Designing a nanobody against a CBS domain protein from Heliobacteriaceae

Target CBS domain protein: MIVRDKMVTPVITTGIFTPIRDALRMMTEKNIRRLPVIDDKERLVGIVAFHDIDKAMRSPGVIPLTPVEWVMTKNPVYVEATMPLADSVRMMRRYKVSCLPVVAGEKVVGILSVSDILQLCADLLEAGQ

Starting nanobody, numbered sequentially along its chain: QLQLVESGGGLVQPGGSLRLSCEASGFTYSDHNDGWYRQAPGKQRELVAYINSRGRTGYADSVKGRFTISRDNAKNTVYLQMNSLRPEDTAIYYCAKNVYYTSTDWEFYWGKGTPVTVSS

Co-folded model of the target and the binder:
């Protein structure tokens, strides 16, 4: 079983210049908590979470038009689509992340979250029932 | 300890130019982004220009082609060259610095502002 088997695809992404207000709206409307951030060549450059935007908007003087690039996690931990799924779970634990962008080369092709792993765990448990 | 000091504001006629400077002190070189914001009387503060850690720039539509942001890391100074100034550019201009201490730990810093008045 590899990451591609359980990743969410197509993935919803945002750009480095996207205002945090627009990123927050997208997260709310799509019911997602994290967005991979890509540059103008669609390469992975970061990941922004709901809590990053919330923290920024609580800072004095920060405005909703602030670029995502200013509040994102830079150089996020990511995995290749062909990585064994068990190895990706070990990476989540080691780096204490709940979400891994999935890449092919430098291009984002999916996202793997703890929720996807929990869904797999639930399916496996029910299969023996 | 990080302090930002703006300078270069003042009174200028329409069509004129000004160069704003923002000097940082108590700051060693690290991963950072810089920006210029402005607030006109009775208006909300807006982002005018930014430059990221890699030197890529962005501008508000209202200033594109007239304003240029630049940075001199050796002097810890960020500049805003404002050309072809219009009365609607009248505002208090603030510099901002966003500093990454780690890939996930960042802080915002603000200057006190420098007033710019564009008037006949």
């Amino acid at each position: 079983m590899i990451v591609r088997d359980k990743m969410v695809t197509p993935v919803i992404t945002t750009g480095i210049f996207t205002p945090i207000r627009d990123a927050l709206r997208m997260m709310t409307e799509k019911n997602i908590r994290r967005l991979p951030v890509i540059d103008d060549k669609e390469r992975l450059v970061g990941i922004v979470a709901f809590h990053d935007i919330d923290k920024a908007m609580r800072s004095p003087g920060v405005i909703p038009l602030t670029p995502v690039e200013w509040v994102m996690t830079k150089n996020p931990v990511y995995v290749e689509a062909t990585m064994p799924l068990a190895d990706s779970v070990r990476m989540m634990r080691r780096y204490k992340v709940s979400c891994l962008p999935v890449v092919a080369g430098e291009k984002v092709v999916g996202i793997l979250s703890v929720s996807d792993i929990l869904q797999l765990c639930a399916d496996l448990l029910e299969a023996g029932q | 300890q990080l302090q930002l000091v703006e300078s270069g504001g003042g009174l200028v006629q329409p069509g004129g130019s000004l160069r704003l400077s923002c000097e940082a002190s108590g700051f060693t070189y690290s991963d950072h982004n810089d920006g210029w914001y402005r607030q006109a009387p009775g208006k909300q503060r807006e982002l005018v220009a930014y430059i990221n850690s890699r030197g890529r720039t962005g501008y508000a539509d209202s200033v594109k082609g007239r304003f240029t942001i630049s940075r001199d890391n050796a002097k810890n100074t960020v500049y805003l060259q404002m050309n072809s100034l219009r009365p609607e550019d009248t505002a208090i201009y603030y510099c901002a610095k966003n500093v990454y201490y780690t890939s996930t730990d960042w802080e915002f810093y603000w200057g006190k502002g420098t007033p710019v008045t564009v008037s006949s």

All structures and outcomes here are computed predictions that no experiment has checked.

1. Does Y100L/F108E gain or lose affinity relative to the starting nanobody, our first reference? Result: It is predicted to lose a great deal. In the reference, binder Y100 hydrogen-bonds to the backbone of target E69, W70 and M72, while binder F108 rests against target V62, T66, W70 and V71. The variant has no reliable bound position, perhaps because it removes a hydroxyl and puts a charge on a largely nonpolar patch.

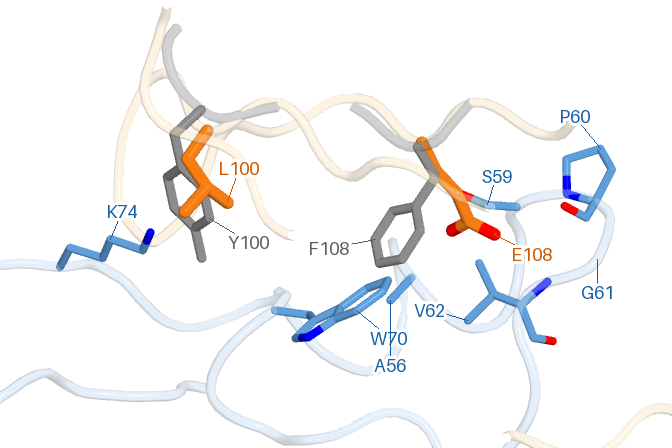
Y100L/F108E overlaid on the reference pose near target V62, W70 and K74, with old side chains gray, new ones orange and target residues blue. Here and below, any dashes link polar atoms that lie close in one sampled model; the discussion ignores those that don't recur across predictions.

2. What is the expected binding outcome of R56F/W106M? Result: Probably much diminished binding. Binder R56 forms a salt bridge with target D40, and binder W106 lies against target K55, A56 and V71. Phenylalanine cannot pair with an acid and methionine lacks a broad ring, but the variant's placement is too uncertain to show which matters.

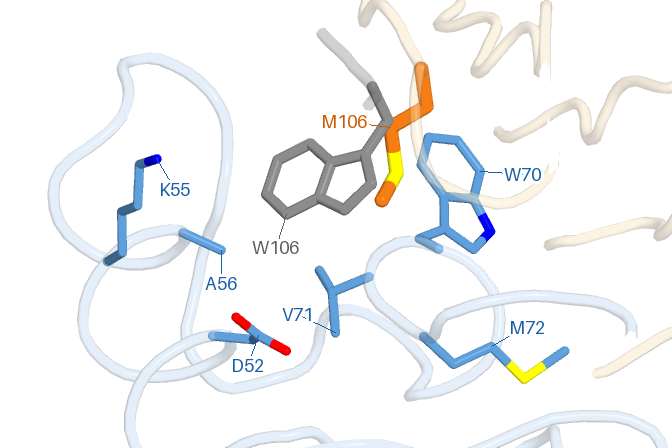
W106M beside target K55, A56 and V71.

3. Is there any binding benefit from S53T/N98L/Y100W? Result: None; it is a large predicted liability. Binder S53 only grazes target K74, whereas binder N98 and Y100 both hydrogen-bond to the backbone of target W70. No convincing complex emerges, possibly because this polar anchoring is disturbed.

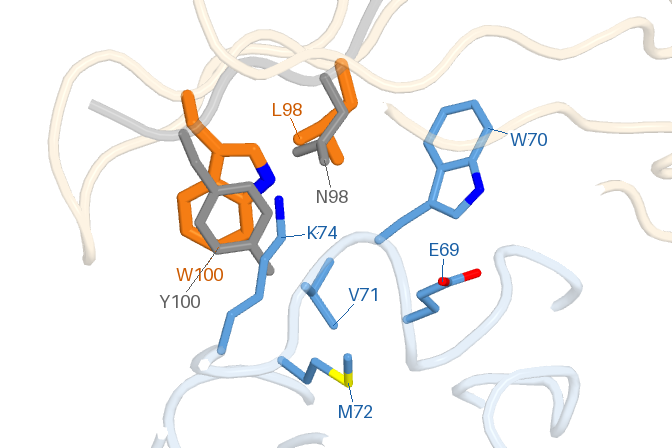
Y100W and N98L near target E69, W70 and M72.

4. True or false: G58Q/F108L would cost the nanobody some binding. Result: False; it gains predicted binding and becomes the reference. Binder Q58 reaches target F17, where glycine made no steady contact. Binder L108 keeps target V62 and W70, trading T66 and V71 for G61. Binder Y50 also gains a hydrogen bond to target E69, while binder W106 loses its bond to target V71. Better coverage of F17, a more compact hydrophobe at 108, or both may explain the gain.

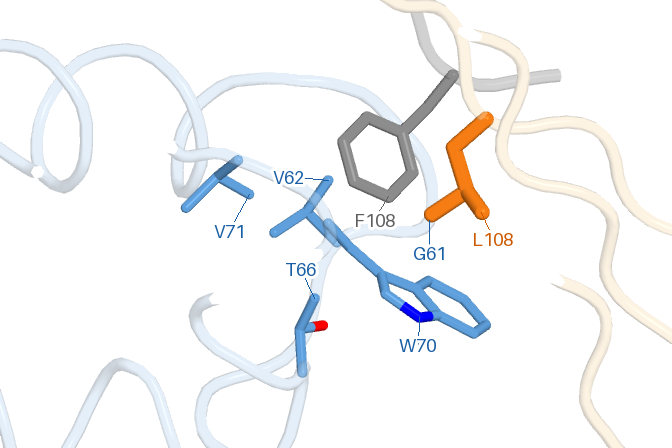
F108L among target G61, V62, T66, W70 and V71.

5. Is N98L/W106Y/E107I affinity-enhancing, affinity-reducing or neutral? Result: Affinity-enhancing in the prediction, so it is the new reference. Binder L98 stays against target W70 without asparagine's hydrogen bond, binder Y106 adds target S59 to its neighbours, and binder I107 meets target P60, where glutamate had no steady partner. The nanobody shifts, losing salt bridges to target D40 and K74, while its framework residues Y37 and Q44 hydrogen-bond to the target's L65 backbone and R21, respectively. Nonpolar side chains plausibly suit the W70 and P60 rings, though no single replacement can take the credit.

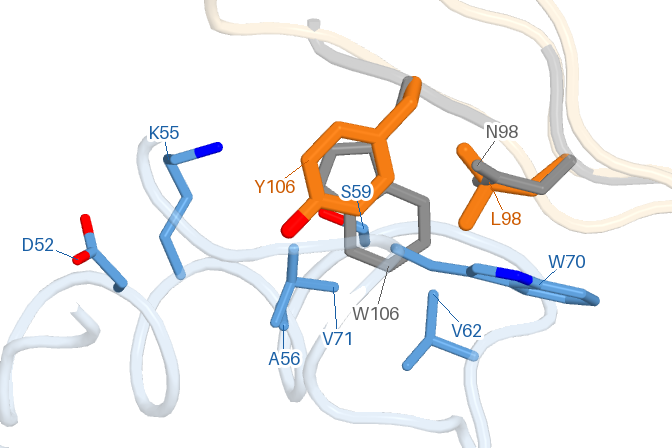
W106Y and N98L near target A56, S59, V62 and W70, with the old binder overlaid on the new pose.

6. Does D34A/I107P gain or lose affinity against the reference? Result: Predicted affinity falls sharply. Binder D34 only brushes target W70, and binder I107 rests on target P60. The variant cannot be placed reliably; proline may distort the CDR3 loop, or D34 may have a structural role within the nanobody.

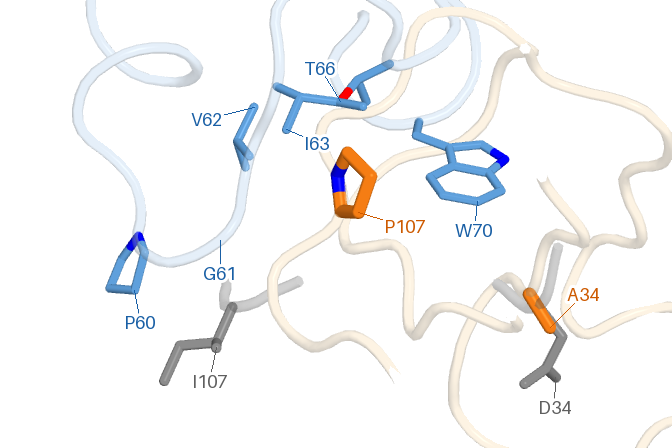
D34A/I107P overlaid on the reference pose near target P60 and W70.

7. What should we expect from D34P/Y59W/Y100Q? Result: Much weaker predicted binding. Binder D34 and Y59 make only glancing contact with target W70 and F17, respectively, while binder Y100 bonds to the W70 backbone. With no dependable pose to inspect, strain from proline, crowding by tryptophan and glutamine's shorter reach all remain possible causes.

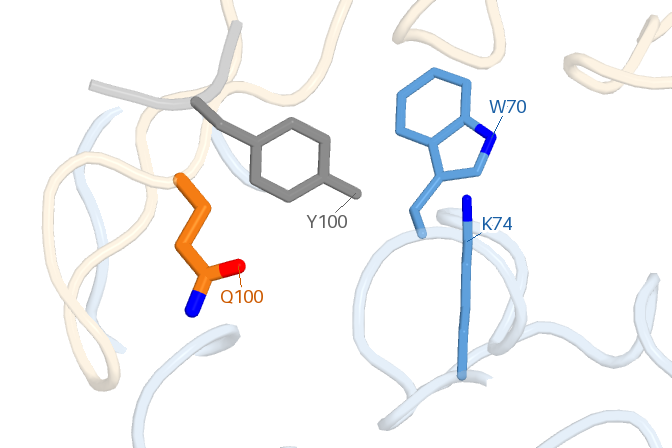
Y100Q beside target W70 and K74.

8. Does Y100R/I107D bring any binding benefit? Result: None; the predicted harm is large. It replaces the tyrosine bonded to target W70 and the isoleucine against target P60, and no credible complex forms. Charged groups are costly to remove from water, and these sites may offer too little in return.

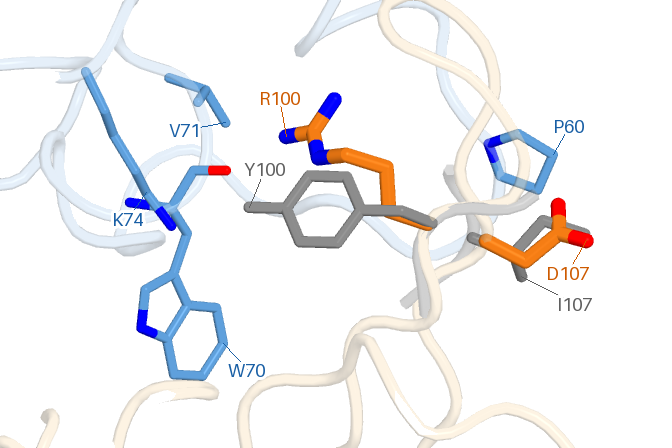
Y100R/I107D overlaid on the reference pose near target P60, W70 and K74.

9. True or false: R54D/T104G would weaken binding. Result: False; predicted binding improves, and this becomes the reference. Binder position 54 has no steady target contact before or after, and binder G104 keeps threonine's backbone hydrogen bond to target K55. Elsewhere, binder N52 gains a hydrogen bond to target W70, binder R56 pairs with target E69 while nearing the like-charged K74, and binder L108 leaves W70. Contacts at the replaced positions do not explain the gain, so the effect may be indirect.

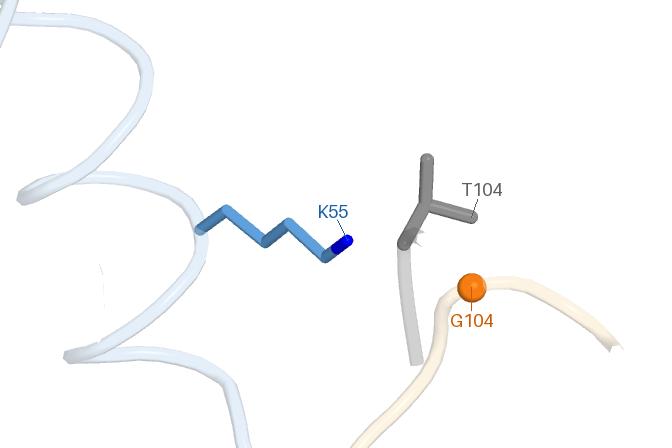
T104G beside target K55.

10. Would you classify N52F/Q58W/Y100L as affinity-enhancing, affinity-reducing or neutral? Result: Strongly affinity-reducing, as modelled. Binder N52 hydrogen-bonds to target E69 and W70, binder Q58 lies against target I16 and F17, and binder Y100 bonds to the W70 backbone. The variant finds no trustworthy pose, perhaps because phenylalanine and leucine side chains cannot hydrogen-bond, or because tryptophan is too bulky.

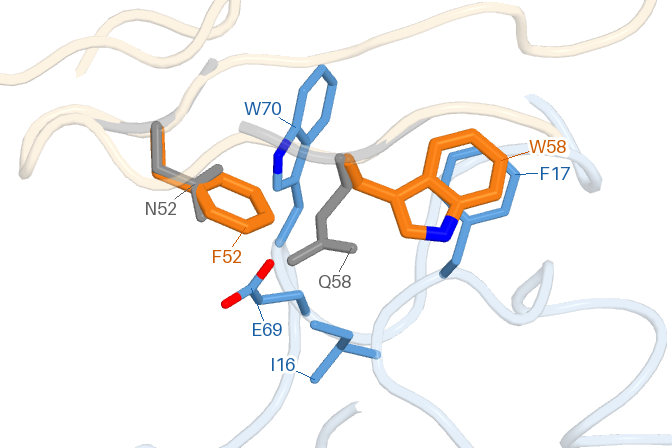
N52F and Q58W overlaid on the reference pose near target I16, F17, E69 and W70.

11. Does Y59V/L108T gain or lose affinity? Result: It loses predicted affinity. Binder V59 skims target F17 as tyrosine did, and binder T108 keeps leucine's contacts with target P60, G61 and V62. However, binder Y37 loses its hydrogen bond to target L65, and binder Y106 leaves target V71, suggesting a looser fit beyond the replaced residues.

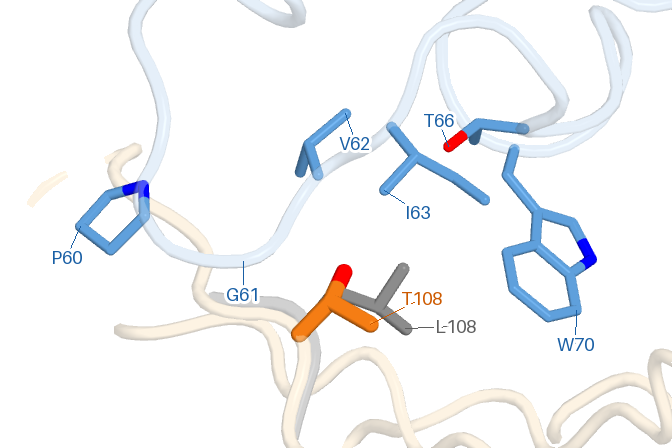
L108T beside target P60, G61 and V62.

12. What is the expected outcome of G35M/Y59V? Result: Greatly diminished binding is predicted. Binder M35 presses against target W70, which glycine scarcely reached, and binder position 59 still skims target F17. Binder Q44 loses its hydrogen bond to target R21. Methionine may act as a wedge, though its effect is not isolated.

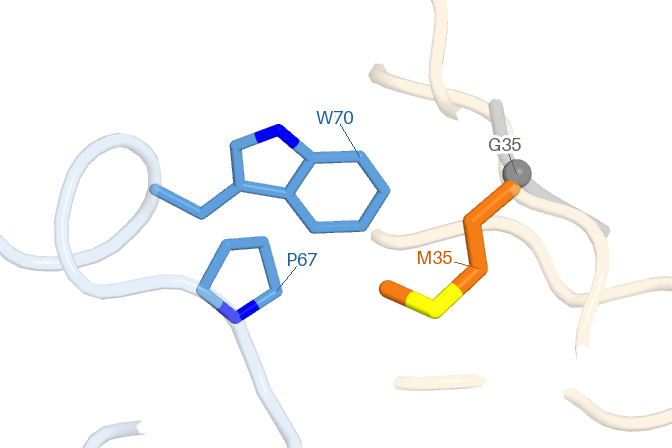
G35M beside target P67 and W70.

13. Any binding benefit from G35E/N52D/L108G? Result: None; it is a severe predicted liability. The variant has no reliable pose, but the reference suggests reasons. Binder E35 would bring a charge beside target W70, binder D52 could repel target E69 where asparagine hydrogen-bonds, and binder G108 has no side chain to cover target G61 and V62.

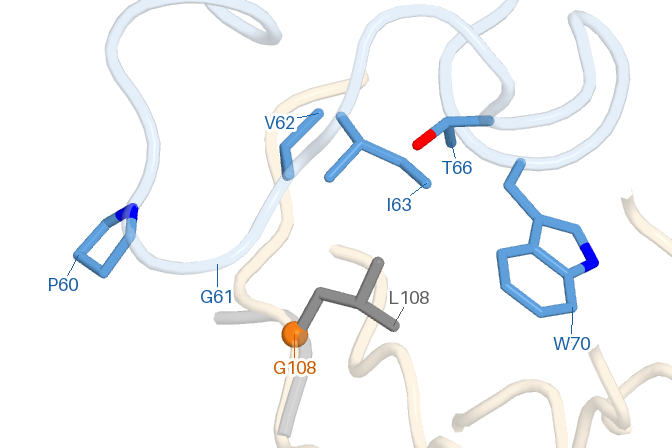
L108G overlaid on the reference pose near target P60, G61 and V62.

14. True or false: Q58G/I107E/L108F would cost some binding. Result: True, much predicted binding is lost. With these starting residues restored, binder G58 gives up the close fit to target I16 and F17, and binder E107 sets a charged side chain against target P60. Binder F108 adds target T66 and W70, yet the framework's hydrogen bonds to target L65 and R21 disappear. Extra local contact need not mean a better overall fit.

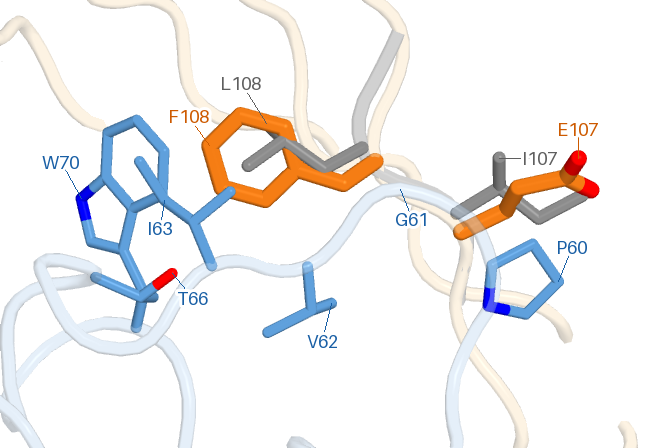
L108F and I107E near target P60, V62, T66 and W70.

15. Is D105E/Y106P affinity-enhancing, affinity-reducing or neutral? Result: Predicted to be strongly affinity-reducing. Binder E105 turns a faint contact with target K55 into a salt bridge. But binder Y106 covered target K55, A56, S59, V62 and V71 and bonded to the A56 backbone, whereas proline merely grazes target S59 and P60. Binder G104 also loses its bond to K55. The salt bridge apparently cannot offset these losses.

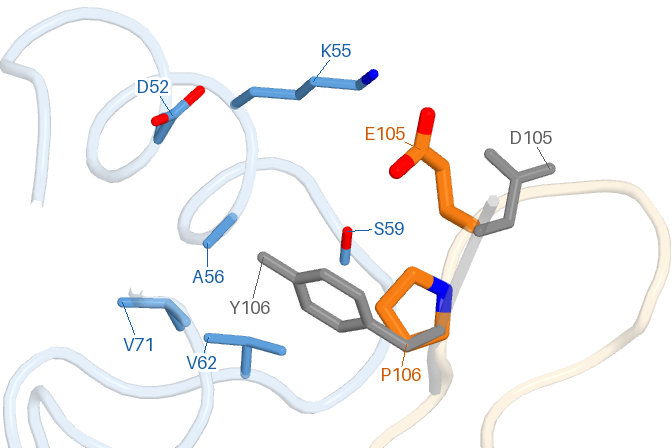
D105E/Y106P near target K55, A56, S59 and V71.

16. Does Y106W/I107E gain or lose affinity relative to the reference? Result: It loses heavily in the prediction. Binder W106 retains only target A56 among tyrosine's partners, and binder E107 lets go of target P60. Hydrogen bonds to target I16, K55 and P60 vanish too. Both residues were present at the start, so their fit probably depends on the surrounding sequence and pose.

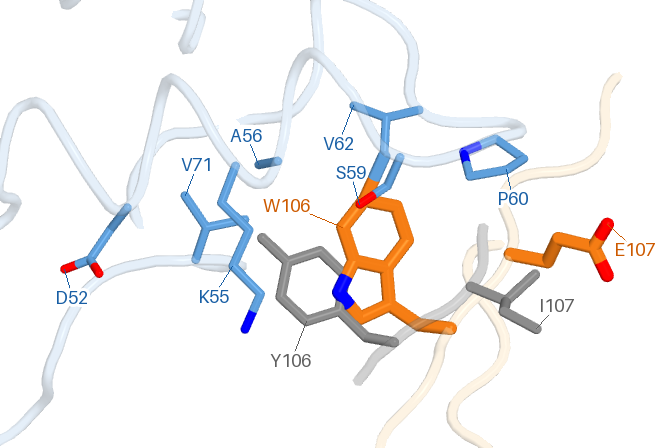
Y106W/I107E near target K55, A56, P60 and V62.

17. What binding outcome is expected from R56K/L98Y? Result: Probably far weaker binding. Binder K56 fails to keep arginine's salt bridge with target E69, and binder Y98 loses leucine's contact with target W70. The nanobody shifts, drawing its Y106 away from target V62 and V71. Lysine may lack the reach, or tyrosine may be too large.

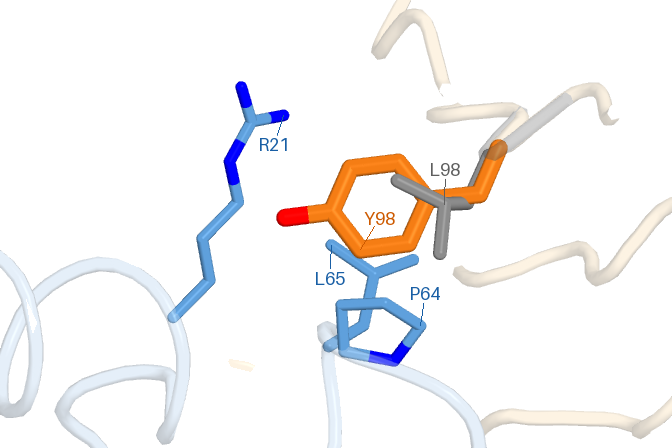
L98Y with target R21, P64 and L65, the old binder overlaid on the new pose.

The best design is variant 9, which carries R54D/G58Q/N98L/T104G/W106Y/E107I/F108L. It is predicted to bind far better than the starting nanobody, with a confidently modelled interface.

Final sequence: QLQLVESGGGLVQPGGSLRLSCEASGFTYSDHNDGWYRQAPGKQRELVAYINSDGRTQYADSVKGRFTISRDNAKNTVYLQMNSLRPEDTAIYYCAKLVYYTSGDYILYWGKGTPVTVSS

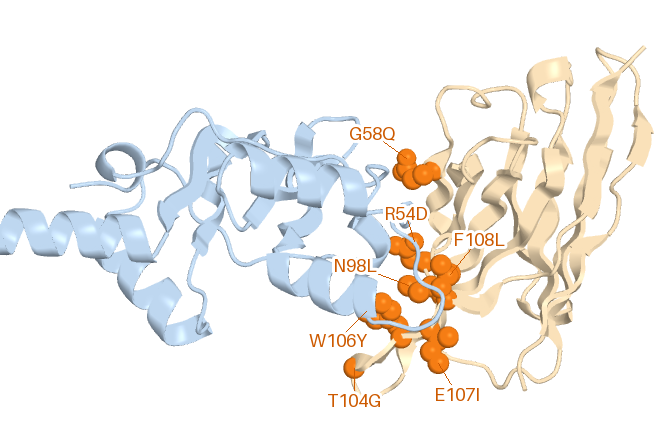
The whole final complex, with the target pale blue, the binder pale orange and side chains that differ from the start as orange spheres.

What does this target want from a binder? The predictions favor moderately sized hydrophobic side chains on its exposed nonpolar residues, supported by hydrogen bonds to its backbone. In the binder's CDR3, that means leucine at 98 against target W70, tyrosine at 100 reaching the W70 backbone, tyrosine at 106 spanning target A56, V62 and V71, and isoleucine and leucine at 107 and 108 along target P60 to V62. In CDR2, they favor polar N52 and positive R56 facing target E69, with Y50 and Q58 covering target F17. Binder framework residues Y37 and Q44 add hydrogen bonds to target L65 and R21.

Because replacements come in groups, these preferences are inferences. Still, every variant that replaces binder Y100 fares far worse. The predictions also disfavor variants with a charge at binder 107 or 108, a small or polar residue at 108, proline at 106 or 107, or a larger residue in place of G35.